Target: DOMON-like domain-containing protein from Pseudomonadota (possibly a single domain of it)

Target sequence: MRLALKPHPDTPGAAISAIAVEIARPRPRALALRYLAHGAIAELLVPAPASPARTDELWKHTCFEAFVRAPGAASYCELNFSPSSQWAAYRFDDYRAGMRNADDIAAPRIEVHASDDRYELHAFIELPLDAPYQLALSAVIEDARGKSYWALAHAPGKPDFHHSTSFAYELSP

Starting minibinder sequence: GEAETKRDFARLKELYQLAINKPDDPALLEQLLREGKALAKKHPGSKLMTDLYNKIAKFKAEAEEEKRRGKPSSDDDYR

Co-folded model of the target and the binder:
């Protein structure tokens, strides 16, 4: 499945003009995400390569994100994928509440590929259950002009990837 | 020319990458900012060079302020 991420109207894109995400569930507890950013990649600012490790505040720089929720649940998981190979996984009990490291998420595998006009990040995630989920998919894109916020769906007002309206994709088992 | 501008912008990007990797090393940040200023001066008409240099300077100032006060930026709430 291939869907477009939309730039938030308060933060129009600059170096990056379009982002798509390809979503696959190759096995009941496997999620594969392929983010494809198009534009002037030389102007894109990405963190330098690092050893894979759980790291906080990755969203301060270019970062691809996935939020995972069981249908009807208030709780959800936030996953952050850095081009550096660093990552984060958080559990929330409700909208921005009860934040803690997610213990039931294995370290995702991250692969990056770049050319003159395309930047790709592949994330391979192990889901906790062979169950249906709802996804919110997003990206923070940094260039010299600032940061832009991209998502499948945006809540009204300022950028807010955690808003329930952002969980716009139904991931079948 | 265009080739020199591209090389210098790529270097300025590397300086930014080094800064965000070691935000609590003030001697390194000062060195990176000095080199960045020299690069930006070579391209006074380049908005990209100016914007990226200013971003590095802002990052250094914010990193030093966060270390001095020990509290995060209010921008944490934006997403």
């Amino acid at each position: 499945m291939r869907l477009a991420l939309k730039p938030h109207p308060d933060t129009p894109g600059a170096a990056i003009s379009a982002i798509a995400v390809e979503i696959a569930r190759p096995r009941p507890r496997a999620l594969a995400l392929r983010y494809l950013a198009h534009g002037a990649i030389a102007e894109l600012l990405v963190p330098a390569p690092a050893s894979p490790a759980r790291t906080d505040e990755l969203w301060k720089h270019t970062c691809f994100e996935a939020f995972v929720r069981a249908p009807g649940a208030a709780s959800y998981c936030e996953l952050n994928f850095s081009p550096s190979s660093q990552w984060a996984a958080y559990r929330f009990d409700d909208y921005r509440a009860g934040m803690r490291n997610a213990d039931d998420i294995a370290a995702p595998r991250i692969e990056v590929h770049a050319s003159d006009d395309r930047y790709e990040l592949h994330a391979f995630i192990e889901l906790p259950l062979d169950a249906p989920y709802q996804l919110a998919l997003s990206a923070v894109i940094e260039d010299a002009r600032g940061k832009s916020y991209w998502a499948l769906a945006h809540a009204p007002g300022k950028p807010d990837f955690h808003h329930s309206t952002s969980f716009a994709y139904e991931l079948s088992p | 020319g265009e080739a020199e501008t591209k090389r210098d912008f790529a270097r300025l990007k590397e300086l930014y990458q080094l800064a965000i990797n070691k935000p609590d090393d003030p001697a390194l940040l000062e060195q990176l900012l000095r080199e960045g200023k020299a690069l930006a001066k070579k391209h006074p008409g380049s908005k990209l060079m100016t914007d990226l240099y200013n971003k590095i300077a802002k990052f250094k100032a914010e990193a030093e302020e966060e270390k001095r006060r020990g509290k995060p930026s209010s921008d944490d709430d934006y997403r």

Every structure and binding outcome here is a computed prediction, and none comes from a laboratory measurement.

## Trial 1

Do you think F9Q + Y16F pushes the binder's predicted affinity up or down?

Prediction: Down, so the starting design remains the baseline. In the binder's first helix, Phe9 rests against target Glu43, whereas Gln9 finds no lasting partner. Phe16 still lies against target Leu45 and Glu142, but lacks the hydroxyl that let Tyr16 hydrogen-bond to Glu142. Binder Leu48 also leaves Glu43. Either mutation could be responsible.

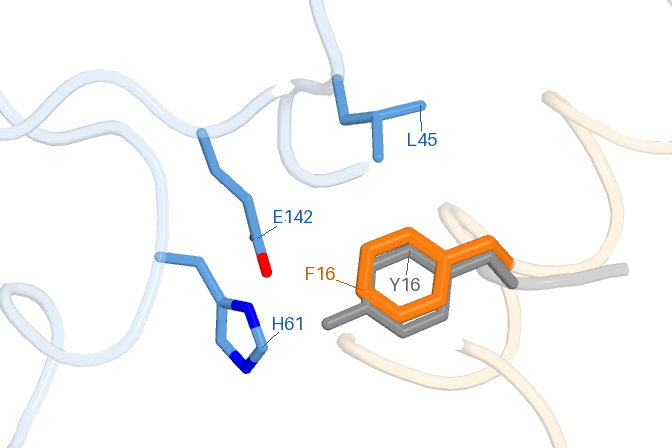
Y16F, with the old side chain in gray, the new one in orange, and target Leu45, His61 and Glu142 in blue. Only one of the repeated predictions is pictured each time, with dashes for its possible hydrogen bonds; a bond that most other predictions lack is treated as absent in the text.

## Trial 2

How does K13Y + K47V change the computed affinity for the target?

Prediction: It probably lowers it sharply, and both mutations are dropped. Binder Lys13 hydrogen-bonds to the backbone of target Ala42 and leans on Leu45, while binder Lys47, in the third helix, has no stable contact. The variant cannot be placed reliably on the target. A ring may crowd position 13, though this pair cannot establish that.

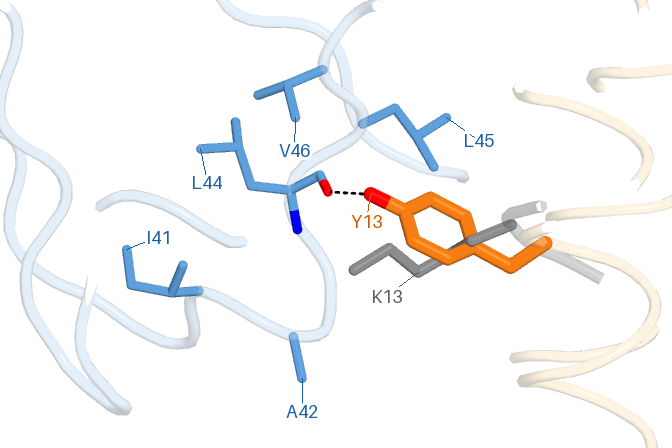
K13Y beside target Ile41, Ala42, Leu44, Leu45 and Val46.

## Trial 3

Would F9M + F59Y be a gain or a loss for modelled binding?

Prediction: A large loss, leaving the baseline unchanged. Binder Met9 fails to keep the contact that Phe9 makes with target Glu43. In the third helix, Tyr59 only grazes target His61, where Phe59 has no consistent partner. A flexible chain may be a poor substitute for the flat ring at position 9, but the effects are not separated.

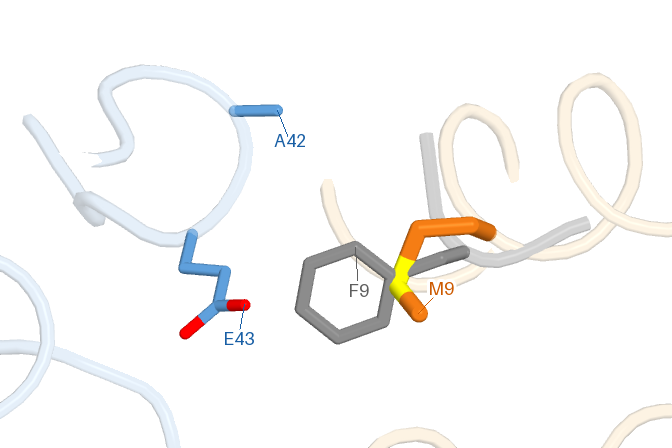
F9M near target Ala42 and Glu43.

## Trial 4

With L48E, would you expect a stronger or weaker binder?

Prediction: Weaker, so Leu48 stays. This third-helix leucine sits against target Glu43, and glutamate gives up the contact, plausibly because the two negative charges repel. Binder Phe9 also parts from Glu43, and binder Asp51 from target Ala144. New backbone hydrogen bonds involving binder Lys13 and Gln17 apparently do not compensate.

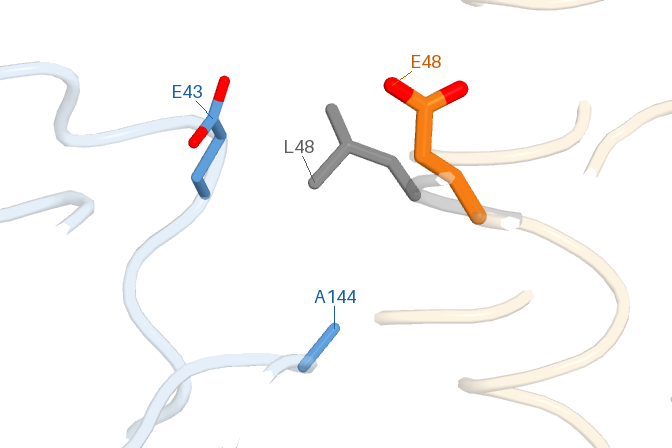
L48E with target Glu43 and Ala144.

## Trial 5

How would K13M change the predicted interaction with the target?

Prediction: It would strengthen it, and K13M enters the baseline. Binder Met13 gives up lysine's hydrogen bond to the target Ala42 backbone but nestles against Glu43 as well as Leu45. Binder Phe9 gains target Ala144, and binder Gln17 gains Leu45 and Val46. The uncharged, flexible chain may seat the first helix more snugly, outweighing the contacts that binder Tyr16 loses with Glu142 and binder Asp51 with Ala144.

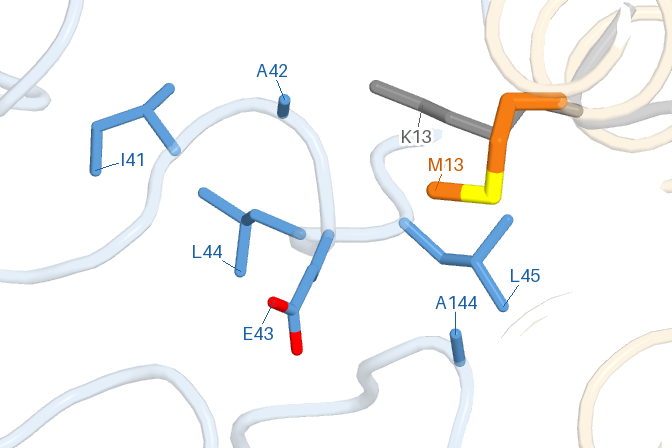
K13M among target Ile41 through Leu45 and Ala144.

## Trial 6

In your view, does D51Q + D76N move predicted affinity up or down?

Prediction: Neither direction, it seems, and the baseline is kept. Position 51 in the binder's third helix only brushes target Ala144 and Arg145 with either side chain. In the binder's tail loop, Asn76 meets target Trp59, whereas Asp76 has no settled contact. Neither negative charge looks essential, unless the two effects cancel.

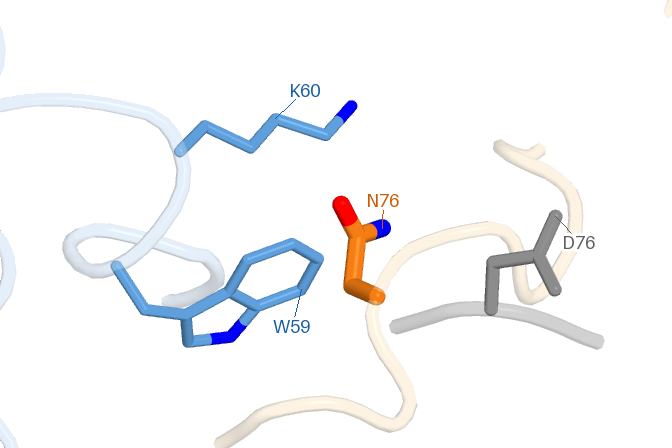
D76N near target Trp59 and Lys60, with the old binder overlaid on the new pose.

## Trial 7

What does K55Q + R79D do to the modelled affinity?

Prediction: It probably lowers it greatly, so neither mutation is kept. Third-helix Lys55 forms a salt bridge with target Glu142 and lies along Leu45, Asp143 and Ala144. Gln55 trades these for hydrogen bonds to the target backbone at Asp143 and Gly146. In the tail, Arg79 touches target Trp59 and Met99. Asp79 hydrogen-bonds to target Trp59 and His162, but sits close to the target's acidic Glu65 and Glu78. Both the lost salt bridge and the new repulsion may contribute.

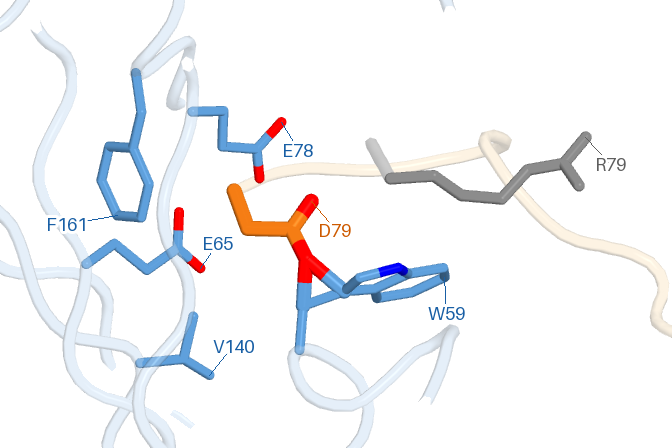
R79D with target Trp59, Glu65, Glu78 and Phe161, the old binder superimposed on the new pose.

## Trial 8

Is M13F a gain or a loss for computed binding?

Prediction: A large loss, and Met13 is retained. Binder Met13 fits against target Glu43 and Leu45, but with phenylalanine no dependable bound arrangement emerges. This single mutation suggests that a rigid aromatic ring does not fit here, which could also account for the tyrosine variant in trial 2.

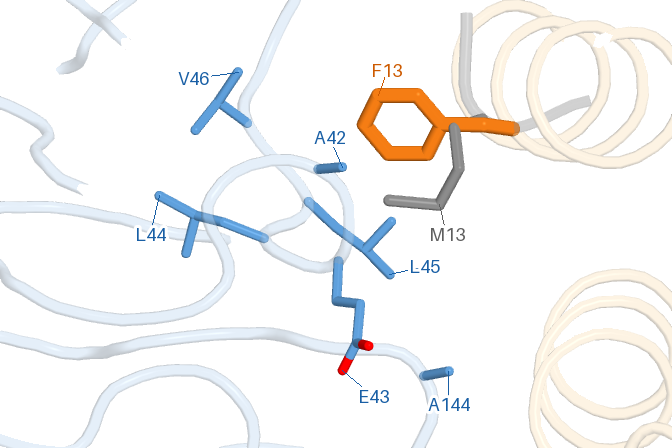
M13F alongside target Ala42 through Val46 and Ala144.

## Trial 9

If F9N + R79N were made, would you expect stronger or weaker binding?

Prediction: Much weaker, so the baseline stands. Binder Phe9 contacts target Glu43 and Ala144, and binder Arg79 contacts target Trp59 and Met99. Short, neutral asparagines offer neither the ring's surface nor arginine's reach and charge. The variant's placement is too uncertain to show which matters more.

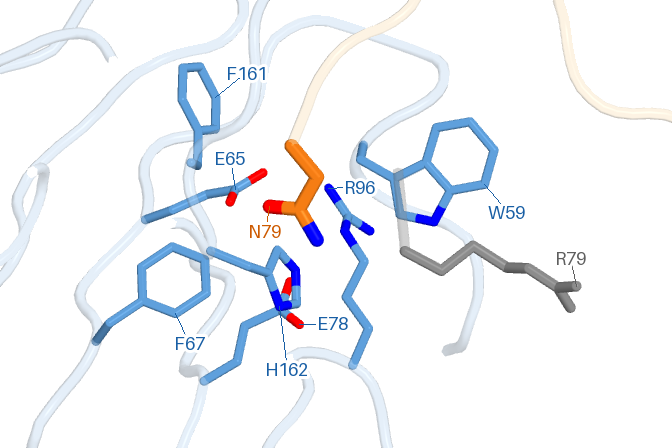
R79N near target Trp59, Glu65, Glu78 and Arg96, with the variant overlaid on the earlier design's pose.

## Trial 10

How would L52Q + Y78H alter the modelled interaction?

Prediction: It would weaken it severely, and the pair is discarded. Third-helix Leu52 touches target Ala144. Tyr78, in the binder's tail, nestles among target Trp59, Val140, Tyr149 and Phe161 and hydrogen-bonds to Glu65. Both replacements reduce nonpolar surface, a possible cause, but there is no trustworthy complex to inspect.

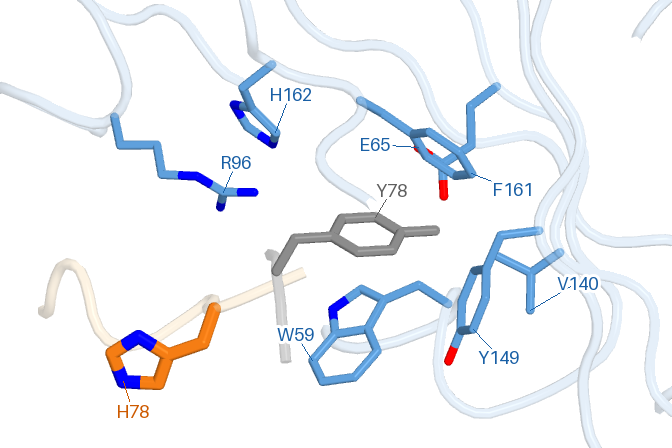
Y78H among target Trp59, Glu65, Val140, Tyr149 and Phe161.

## Trial 11

Would you say D76Q sends computed affinity up or down?

Prediction: Neither, apparently, so Asp76 stays. This tail residue has no regular partner on the target, and the longer, neutral Gln76 merely skims target Arg96. Binder Tyr78 loses contact with target Trp59 at no evident cost. As in trial 6, position 76 seems to contribute little.

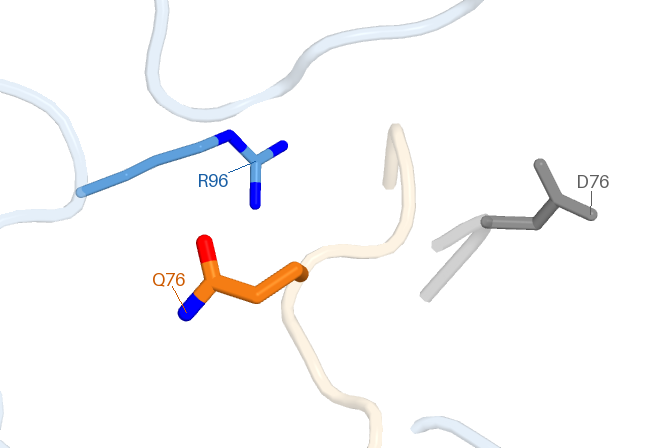
D76Q beside target Arg96, with the old binder laid over the new pose.

## Trial 12

How does M13N + Y78E affect predicted affinity for the target?

Prediction: It probably raises it, and both mutations join the baseline. Where binder Met13 rests on target Glu43 and Leu45, Asn13 keeps Leu45 and hydrogen-bonds to the backbone of Ala42 and Leu44. A small amide is well suited to pairing with exposed backbone. Binder Tyr16 also regains its hydrogen bond to target Glu142.

Binder Glu78 abandons the tyrosine's largely aromatic surroundings and its hydrogen bond to target Glu65, only brushing target Arg96, Pro159 and Asp160. The contacts suggest a benefit along the first helix, but neither mutation is tested alone.

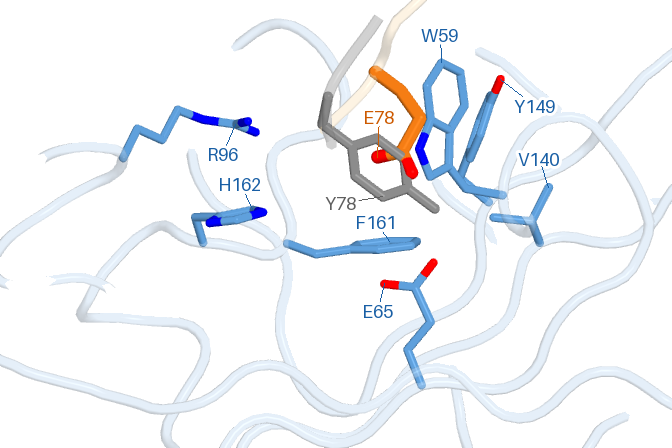
Y78E with target Trp59, Glu65, Arg96, Tyr149 and Phe161.

## Trial 13

Would F9A count as a gain or a loss for predicted binding?

Prediction: A large loss, so Phe9 is kept. Alanine's methyl group cannot maintain the ring's contact with target Glu43. Farther along the first helix, Gln17 and Leu18 let go of target Ala48, although Gln17 gains a hydrogen bond to the target Val46 backbone. The ring may help position the whole helix, consistent with the setbacks in every trial that replaces it.

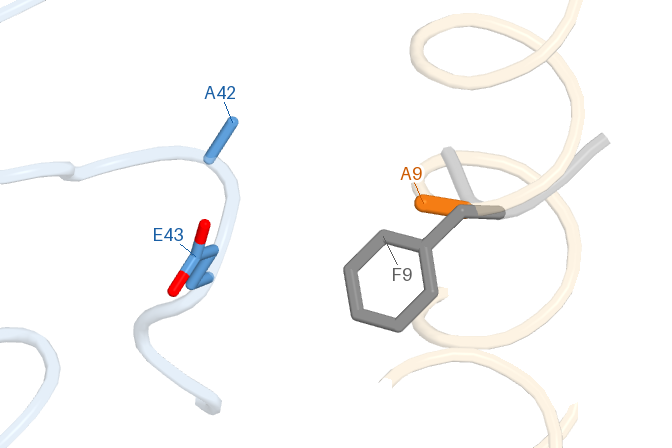
F9A next to target Ala42 and Glu43.

## Trial 14

After D51F, would you expect the binder to be stronger or weaker?

Prediction: Far weaker, and the baseline holds. Binder Asp51 lies against target Ala144, while the phenylalanine variant has no convincing position on the target. Since glutamine is tolerated in trial 6, on an earlier baseline, the ring's bulk or hydrophobicity is a likelier cause than the missing charge.

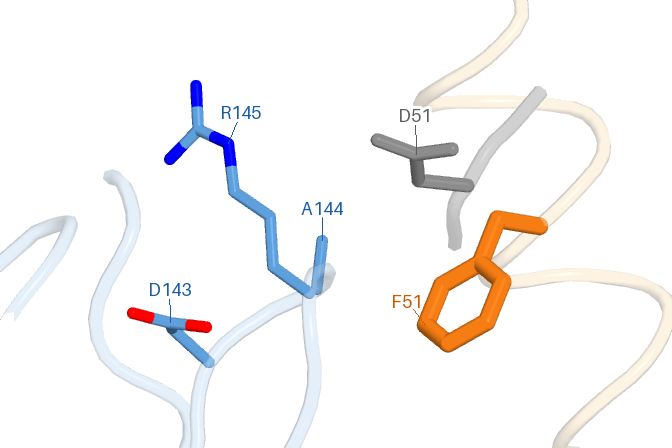
D51F beside target Asp143, Ala144 and Arg145.

## Trial 15

What would L52K + P72L do to the computed interaction?

Prediction: It would weaken it greatly, and neither mutation carries forward. Binder Leu52 meets target Leu45, and Pro72 in the binder's tail meets target Glu57. The variant cannot be docked with any certainty. Lysine may force a charge into a nonpolar contact, and removing proline may loosen the tail.

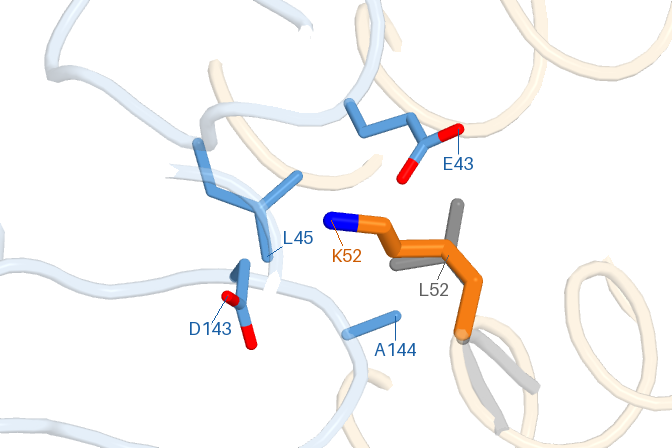
L52K near target Glu43, Leu45, Asp143 and Ala144, with the variant superimposed on the earlier design's pose.

## Trial 16

Do you think N21Q shifts modelled affinity up or down?

Prediction: Down, by a wide margin, so Asn21 remains. This first-helix residue hydrogen-bonds to the backbone of target Ala48. Glutamine carries the same amide on a chain one carbon longer, yet yields no reliable complex. The bond may demand an exact reach, though the contacts alone do not explain so large a drop.

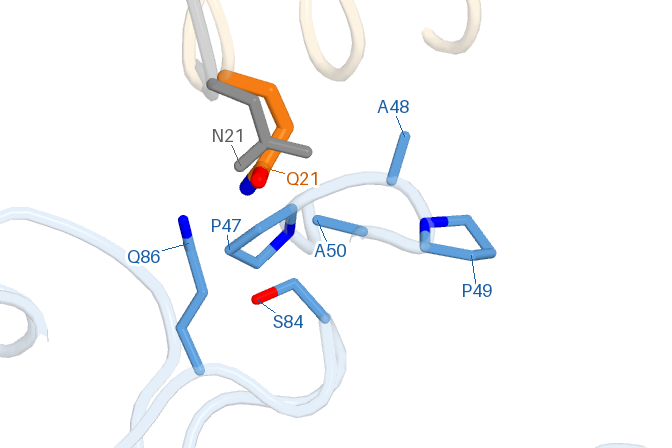
N21Q near target Pro47 through Ala50, Ser84 and Gln86, with the variant laid over the earlier design's pose.

## What this target wants

The best predicted binder is the trial 12 design, which differs from the start by K13N + Y78E and has a confidently modelled interface.

Final sequence: GEAETKRDFARLNELYQLAINKPDDPALLEQLLREGKALAKKHPGSKLMTDLYNKIAKFKAEAEEEKRRGKPSSDDDER

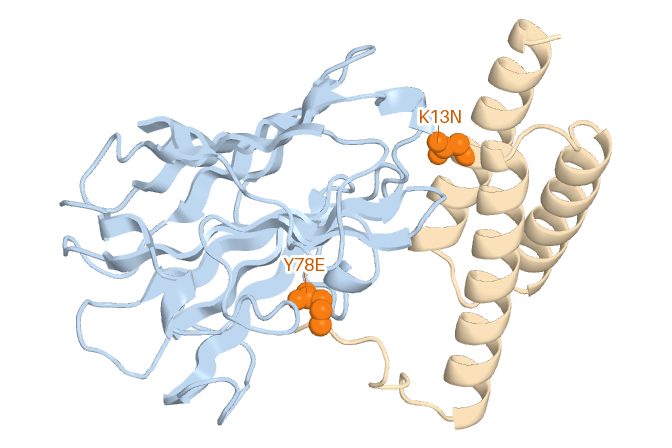
The whole final complex, with the target in pale blue, the binder in pale orange, and side chains that differ from the start as orange spheres.

The predictions favor a first helix that follows target Ala42 through Ala48. On the binder, that means an aromatic Phe9 against Glu43, and short amides at Asn13 and Asn21 that hydrogen-bond to the target backbone. Flexible methionine also suits position 13. Binder Gln17 and Leu18 meet Ala48, Ile20 meets target Pro47 and His61, and Tyr16 offers its hydroxyl to target Glu142.

In the third helix, they favor nonpolar Leu48 against target Glu43. Paired mutations give less direct support for keeping binder Leu52 against target Leu45, and for positive charges facing target acids: Lys55 at Glu142, and the tail's Arg79 at Glu65 and Glu78. Binder positions 76 and 78 appear more permissive.

The predictions argue against replacing binder Phe9, placing aromatic rings at 13 or 51, lengthening Asn21, or putting a negative charge at 48 and, less certainly, at 79.